How do you grip a surface where greasy side chains, full charges and strand backbone all sit side by side? That is the problem posed by this site on a DUF4314 domain-containing protein from Macrococcus. A binder, here a nanobody, has to cover the hydrophobic patches without stranding the polar groups between them. Every structure and binding change below is computed from predicted interfaces, not measured.

Target sequence: MMNMNRKRIEELKSEYPAGTFIVLNEMKGEPQMFSGLRGTVSKVDDLGQIHVNWENNSTLALNVDEDDFDVIGGVY

Starting nanobody: QVQLQESGGGLVQAGGSLRLSCAASGSISSNNYTTWYRQAPGKQREWVATMNSDGKLSYASSVEGRFTLSRDNAKNTVYLQMNSLKPEDTAVYYCNLLQNGAEYWGQGTQVTVSS

This is the structural model for those sequences.
Amino acid sequence: MMNMNRKRIEELKSEYPAGTFIVLNEMKGEPQMFSGLRGTVSKVDDLGQIHVNWENNSTLALNVDEDDFDVIGGVY
Amino acid sequence: QVQLQESGGGLVQAGGSLRLSCAASGSISSNNYTTWYRQAPGKQREWVATMNSDGKLSYASSVEGRFTLSRDNAKNTVYLQMNSLKPEDTAVYYCNLLQNGAEYWGQGTQVTVSS
């Protein structure tokens, strides 16, 4: 697991505040984490992991460097 | 803009079948997610099933083995085949389309399963 610097972690906390809606595109090696799975961000922790309340009740966190996901209602 | 129209709901006895349709019109991306949700009176809306643009299908555990998603790309329509229906499947079923970061909802279609 990669240690992020503090500046990057603060950027992630600002970019993904609690209540952000997301959709998962891919989480490799996790068969229950399917493409199109929705969730709501609960927090970004001090290791830079994004904690999500997933609709399938998974407790897995997102890693921005390894997992593919999008913000719903984003500017892209 | 995108508009979604659900249809196919109705009253059915337990053990019966219904096929719901979600017809999409407007500017439909080839890269999208189509999701069925349902909401029973007094309950929170719950996830039922999702189809991604590659045709991968995922189902909530409560419906897996009984409900089947399919798509007719020529009609921009996603179907939810519901077999072996139970009274606890009674709800308004909503279609949701997610594309380009935006989501669109249909008006819902009522499914009522009598015992």
């Amino acid at each position: 697991m990669m240690n992020m610097n503090r500046k990057r972690i603060e950027e992630l906390k600002s970019e993904y505040p609690a209540g952000t809606f997301i959709v998962l595109n891919e989480m490799k090696g996790e068969p229950q984490m399917f493409s199109g799975l929705r969730g709501t961000v609960s927090k970004v922790d001090d290791l830079g992991q994004i904690h999500v309340n997933w609709e399938n009740n998974s407790t897995l966190a997102l890693n921005v460097d390894e997992d593919d996901f999008d913000v719903i209602g984003g500017v892209y | 803009q995108v508009q979604l129209q659900e249809s196919g709901g109705g009253l059915v006895q337990a053990g019966g079948s219904l096929r719901l349709s979600c017809a999409a019109s407007g500017s439909i991306s080839s890269n999208n997610y189509t999701t069925w949700y349902r909401q029973a009176p007094g309950k929170q809306r719950e996830w039922v099933a999702t189809m991604n643009s590659d045709g991968k299908l995922s189902y909530a555990s409560s419906v897996e083995g009984r409900f089947t998603l399919s798509r007719d790309n020529a009609k921009n329509t996603v179907y939810l085949q519901m077999n072996s229906l139970k009274p606890e499947d009674t709800a308004v079923y909503y279609c949701n389309l997610l594309q380009n970061g935006a989501e669109y909802w249909g008006q819902g279609t009522q499914v009522t399963v009598s015992s």

Residues are numbered sequentially along each chain, with no antibody numbering scheme. At the start, the binder's CDR1 lies over target V23, S35 and G36, its CDR2 and framework meet target F34 and E55, and its CDR3 reaches target R38, I72 and G73. Each step mutates the working design, the best so far, and only predicted improvements are kept.

## Step 1: N52D

Once N52D is adopted, the binder is predicted to hold the target more tightly. In CDR2, N52 touches target S35 and hydrogen-bonds to it. Aspartate, similar in shape but negatively charged, keeps the contact without the bond, so the contacts don't explain the gain. D52 joins the working design.

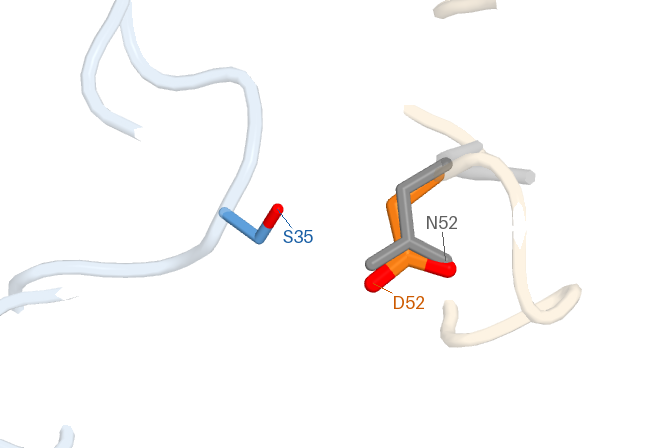
N52D beside target S35, with the old side chain in gray, the new one in orange and target residues in blue. In every panel, a dashed line is a polar contact in that particular model; the discussion ignores those that don't recur across predictions.

## Step 2: E103F

The next change is E103F, and the computed outcome is a steep decline in binding. In CDR3, E103 forms a salt bridge with target R38 and rests against target I72. With phenylalanine there, the binder can't be placed reliably. The lost charge, the bulky ring or both may be responsible.

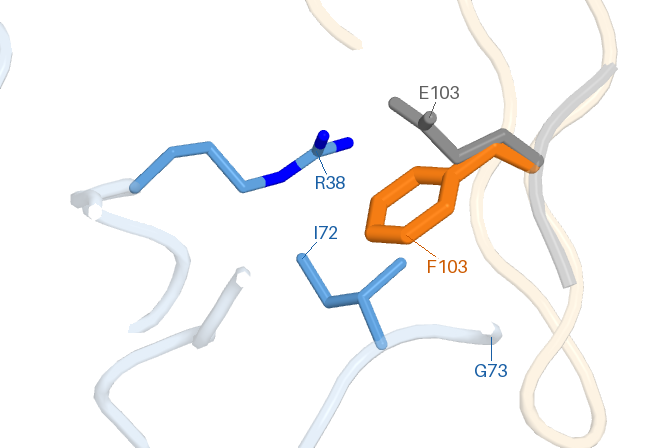
E103F laid onto the earlier design's pose, near target R38, I72 and G73.

## Step 3: Y33F+A102V+E103F

Y33F+A102V+E103F is expected to bind far more weakly than the working design. Y33F removes the CDR1 hydroxyl at a position that hydrogen-bonds to target N25 and S35, while A102V enlarges a residue with no steady contact. No dependable complex emerges, but E103F does that alone, so we learn little about its companions.

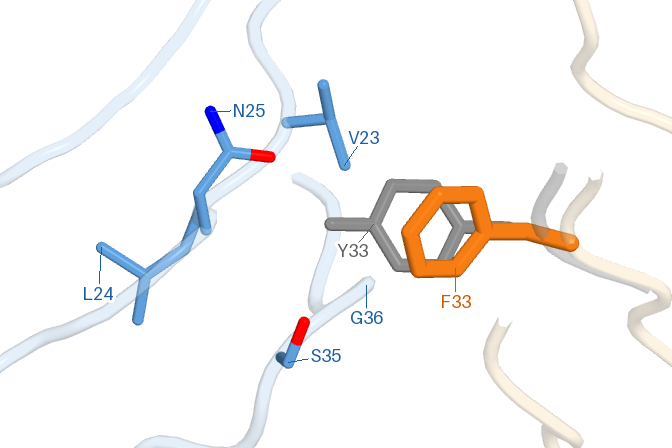
Y33F laid onto the earlier design's pose, near target V23, N25, S35 and G36.

## Step 4: T50S+D52G+L98S

For T50S+D52G+L98S, the predicted verdict is a badly impaired binder. All three side chains shrink: T50 from its place against target F34 and G36, D52 from target S35, and CDR3's L98 from target V23, R38 and I72. The binding orientation becomes uncertain, plausibly because so much contact surface goes at once.

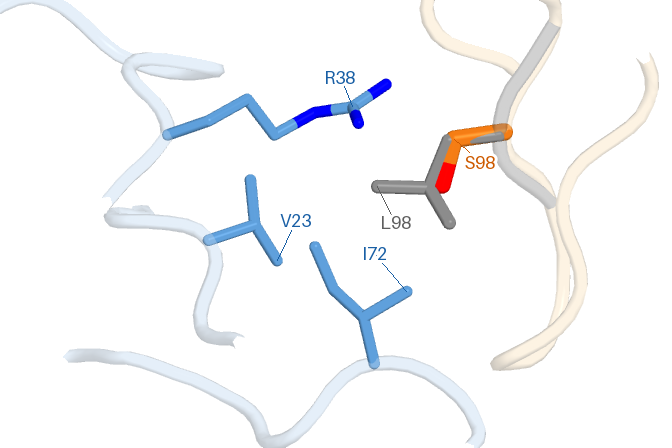
L98S laid onto the earlier design's pose, near target V23, R38 and I72.

## Step 5: T34M

My read on T34M, from the prediction: probably no real difference in affinity. Neither threonine nor methionine at this CDR1 position touches the target consistently. The binder's W47 picks up a contact with target E55, to no evident benefit, and T34 stays.

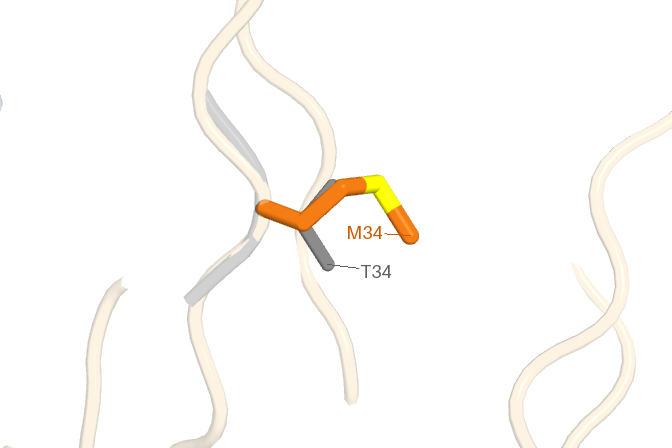
T34M, with no target residue close enough to draw.

## Step 6: E103Y

In the modelled complex, E103Y binds far less favorably than the working design. Tyrosine offers a hydroxyl, but no charge to pair with target R38, and again the binder finds no settled position. Two aromatic replacements now suggest that a large ring suits this spot beside target I72 poorly.

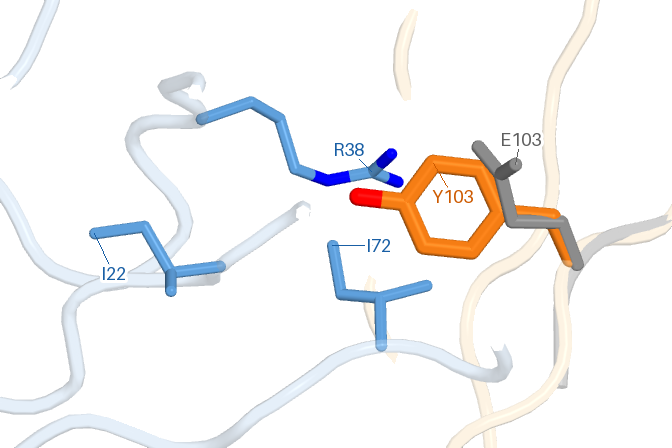
E103Y laid onto the earlier design's pose, near target I22, R38 and I72.

## Step 7: Y33P+G101P+E103T

With Y33P+G101P+E103T in place, the binder is predicted to hold on far more loosely. The mutations remove Y33's ring and E103's charge, and put proline where G101 makes a backbone hydrogen bond with target G73. Proline restricts the backbone and has no amide hydrogen to donate. Any of the three could account for the unresolved binding mode.

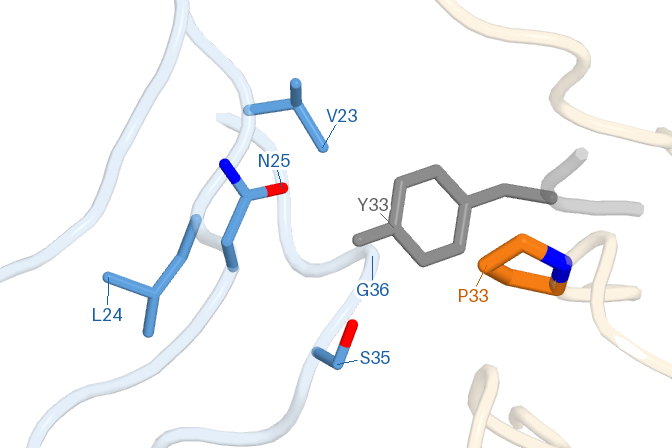
Y33P near target V23, N25, S35 and G36.

## Step 8: S58N+N96D+G101K

Now comes S58N+N96D+G101K, and the computed outcome is an improvement in binding. In CDR2, N58 touches target F34 as serine did. In CDR3, D96 turns a hydrogen bond with target R38 into a salt bridge. K101 keeps the backbone bond to target G73 and adds both side-chain contact and a salt bridge with target D70. Matching charges may help, though this step can't divide the credit. All three are carried forward.

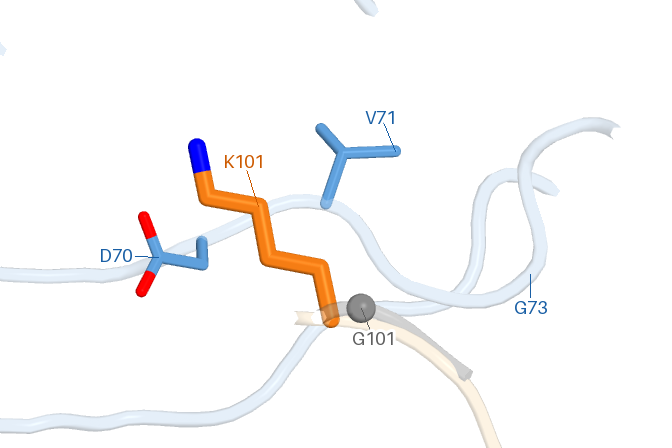
G101K near target D70, V71 and G73.

## Step 9: Y33F

Y33F by itself is expected to bind on par with the working design. The ring still covers target V23, S35 and G36, but the hydrogen bonds to target N25 and S35 disappear. So do binder R45's salt bridge with target E55 and binder T50's contact with target G36. The ring seems to matter more than the hydroxyl. With nothing gained, tyrosine stays.

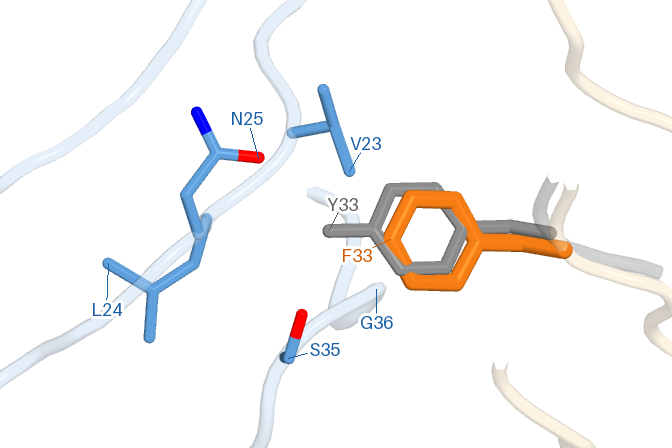
Y33F near target V23, N25, S35 and G36.

## Step 10: Y33R

On Y33R, the computed verdict is a severely impaired binder. Arginine hydrogen-bonds to target N25 and S35 as tyrosine does, but gives up the snug fit against target V23, S35 and G36. Binder T50 also loses target G36. This complements the phenylalanine result: polar bonds apparently can't replace a flat ring on this patch.

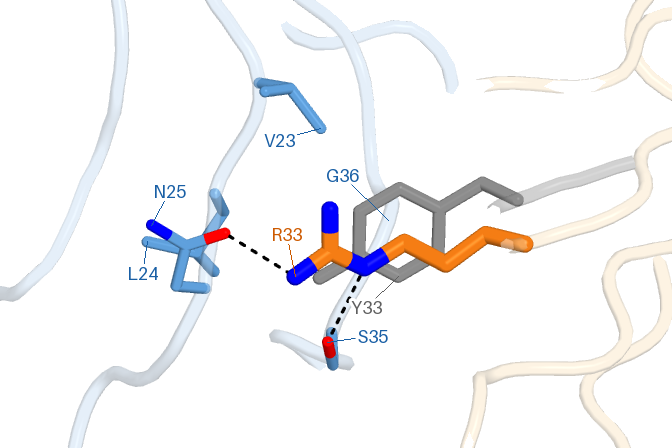
Y33R near target V23, N25, S35 and G36.

## Step 11: K101T

Going by the model, K101T probably makes no real difference to affinity. Threonine still leans on target D70 and keeps the backbone bond to target G73, losing only the salt bridge. That charge pair therefore looks dispensable. The working design keeps K101.

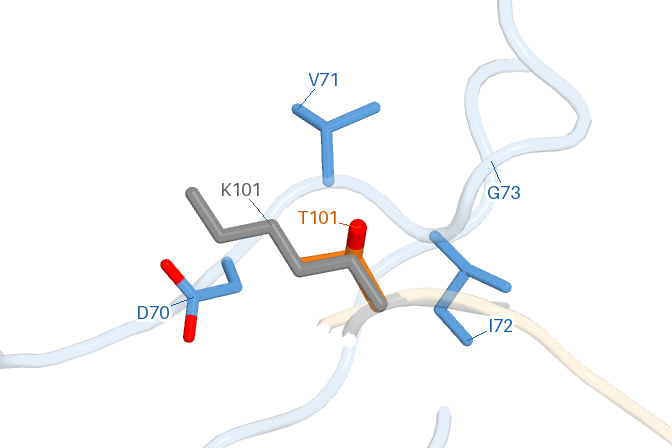
K101T near target D70, V71, I72 and G73.

## Step 12: L98N

In the predicted complex, L98N binds much less favorably than the working design. Leucine nestles among target V23, R38 and I72, while the asparagine variant has no trustworthy placement. The two side chains are close in size, which suggests that this spot needs a hydrophobic occupant and accommodates an amide poorly.

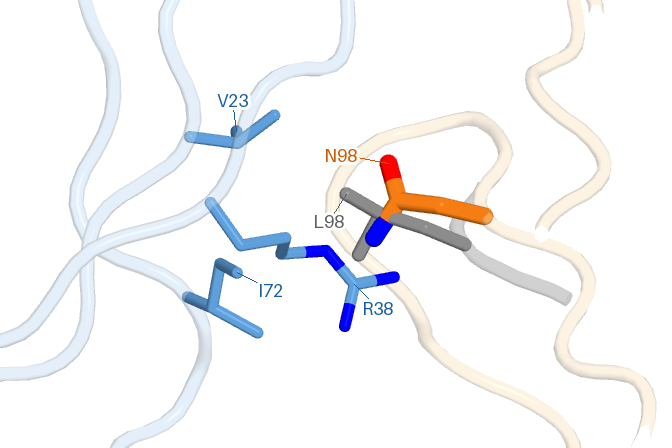
L98N near target V23, R38 and I72.

## Step 13: Y33D+L98N+K101N

Once Y33D+L98N+K101N is introduced, the modelled grip is far looser. Both binder residues that cover target V23 become small and polar, and position 101 loses its charge opposite target D70. The model can't settle on a complex, for which L98N alone would be enough.

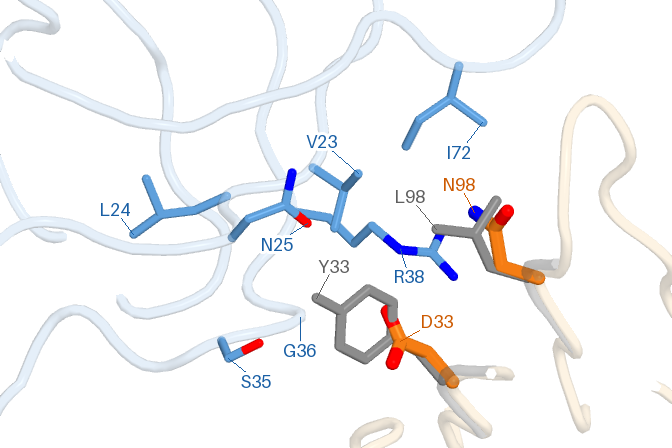
Y33D and L98N laid onto the earlier design's pose, near target V23, N25, S35, R38 and I72.

## Step 14: Y33H+K101F+E103V

The binder next receives Y33H+K101F+E103V, and predicted binding declines sharply. H33 keeps a hydrogen bond to target S35 and contact with G36, but loses target V23 and N25, while binder T50 lets go of G36. F101 holds target D70 and G73 without the salt bridge. V103 only grazes target R38, I72 and G74. With contacts thinning in several places, no single mutation can be blamed.

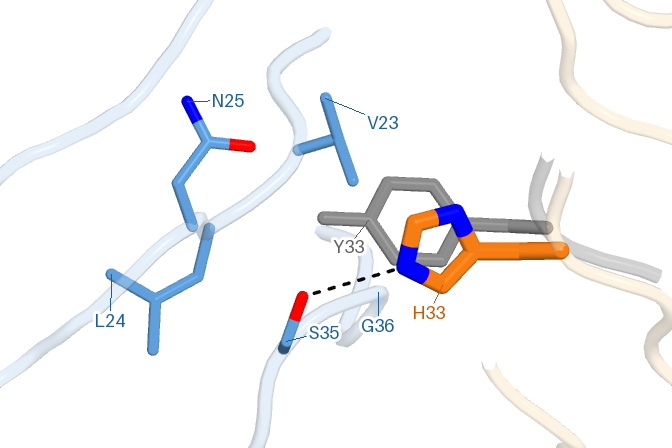
Y33H near target V23, N25, S35 and G36.

## Step 15: K101T+E103V+Y104W

K101T+E103V+Y104W is expected to bind more strongly than the working design. T101 keeps target D70 and G73, minus the salt bridge. V103 gives up target R38, but makes backbone hydrogen bonds with target G74 and Y76 and lies against V75. W104 meets target Y76, where the binder's tyrosine had no steady contact.

CDR3 now runs along the target's last strand, a geometry that valine generally favors, and D96 is still there to pair with target R38. Since K101T alone is neutral, the gain probably involves the other two mutations, which this step can't separate. All three enter the working design.

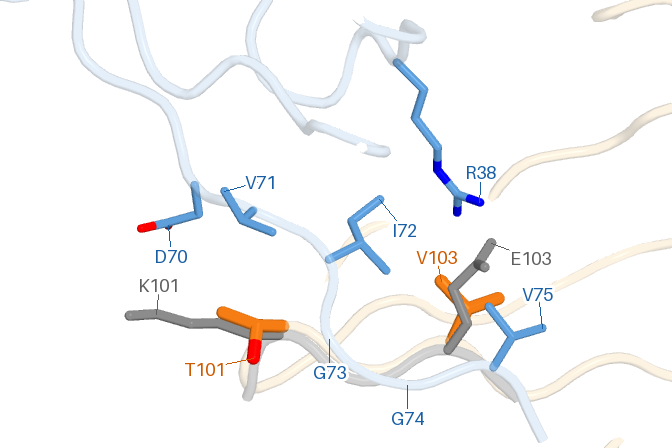
K101T and E103V near target R38, D70, G73, G74 and V75.

## Step 16: T35S+N58Q+L98F

For T35S+N58Q+L98F, the modelled verdict is a greatly impaired binder. T35S trims a CDR1 residue that just brushes target R38, N58Q lengthens the side chain at target F34, and L98F brings a ring between target V23 and I72. No convincing arrangement results. Crowding at 98 is one possible cause, though it isn't tested alone.

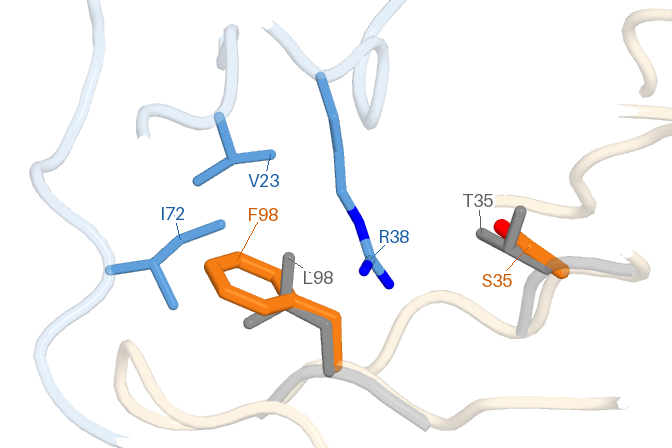
L98F and T35S laid onto the earlier design's pose, near target V23, R38 and I72.

## Step 17: D96T+L98V+V103G

My reading of the prediction for D96T+L98V+V103G: probably a large loss in affinity. The mutations remove the charge facing target R38, shorten the side chain reaching target V23 and I72, and swap the valine on target V75 for flexible glycine. The binder's position becomes unclear, perhaps because three CDR3 supports weaken together.

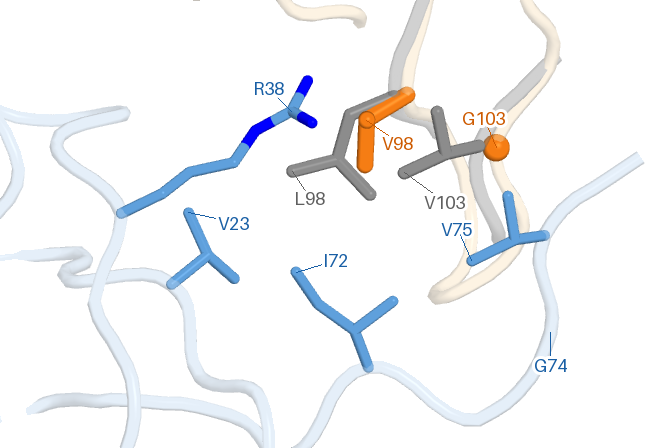
L98V and V103G laid onto the earlier design's pose, near target V23, R38, I72, G74 and V75.

## Step 18: Y33V

In the computed complex, Y33V binds less favorably than the working design. Valine touches only target G36, giving up V23, S35 and both hydrogen bonds, and binder L98 slips off target I72. Hydrophobicity alone seems insufficient here without the ring's breadth.

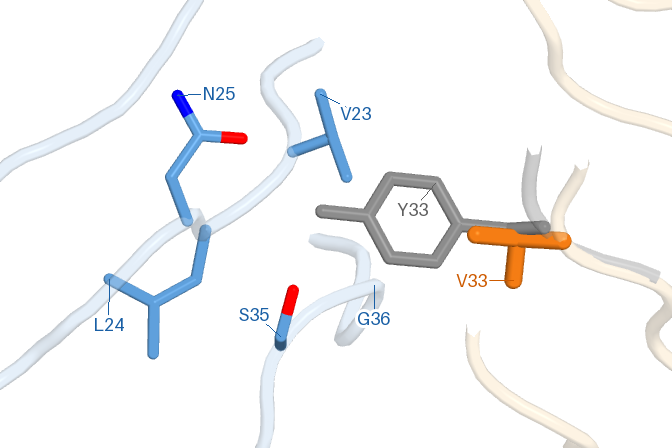
Y33V near target V23, N25, S35 and G36.

## Step 19: N58L

With N58L adopted, the binder is predicted to bind far more loosely. Leucine touches target F34 just as asparagine does, and looks like a natural partner for a ring. Yet binder Y33 loses its contact with target V23 and its hydrogen bond to target N25. Leucine may nudge the whole binder, though the local contacts don't explain so large a drop.

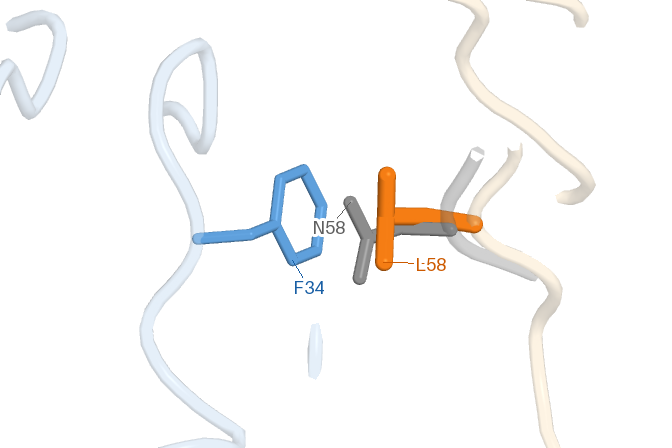
N58L beside target F34.

## What this target wants

The best design is the one from step 15. It carries N52D+S58N+N96D+G101T+E103V+Y104W, has a confidently modelled interface, and is predicted to bind far better than the start.

Final nanobody: QVQLQESGGGLVQAGGSLRLSCAASGSISSNNYTTWYRQAPGKQREWVATMDSDGKLNYASSVEGRFTLSRDNAKNTVYLQMNSLKPEDTAVYYCDLLQNTAVWWGQGTQVTVSS

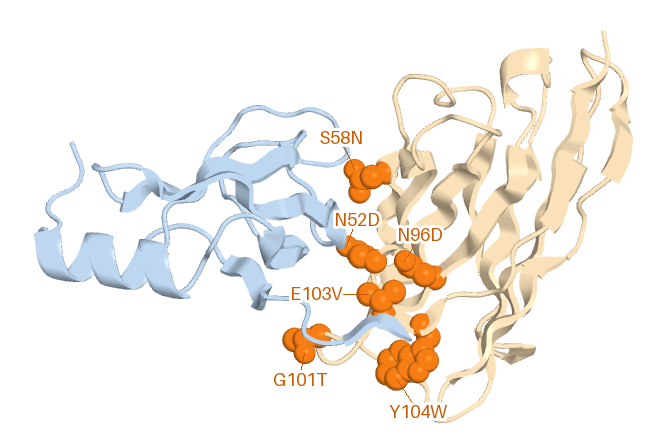
The whole final complex, with the target in pale blue, the binder in pale orange and side chains that differ from the start as orange spheres.

The predictions favor two hydrophobic anchors around target V23: a six-membered aromatic ring at binder position 33, either tyrosine or phenylalanine, and leucine at 98. They favor aspartate at 52, for unclear reasons. The best design also pairs D96 with target R38, surrounds target F34 with W47, T50 and N58, and hydrogen-bonds Y37 to target E55.

Along the target's last strand, the predictions favor backbone pairing. Binder residues 101, 103 and 105 bond to target G73, G74 and Y76, while V103 covers target V75, and A102 and W104 meet Y76. Position 101 accepts lysine or threonine.

The changes to avoid, on these predictions, are arginine or valine at 33, asparagine at 98, leucine at 58 and a large ring at 103. Where single mutations allow a comparison, keeping the hydrophobic fit appears to matter more than keeping every hydrogen bond or salt bridge.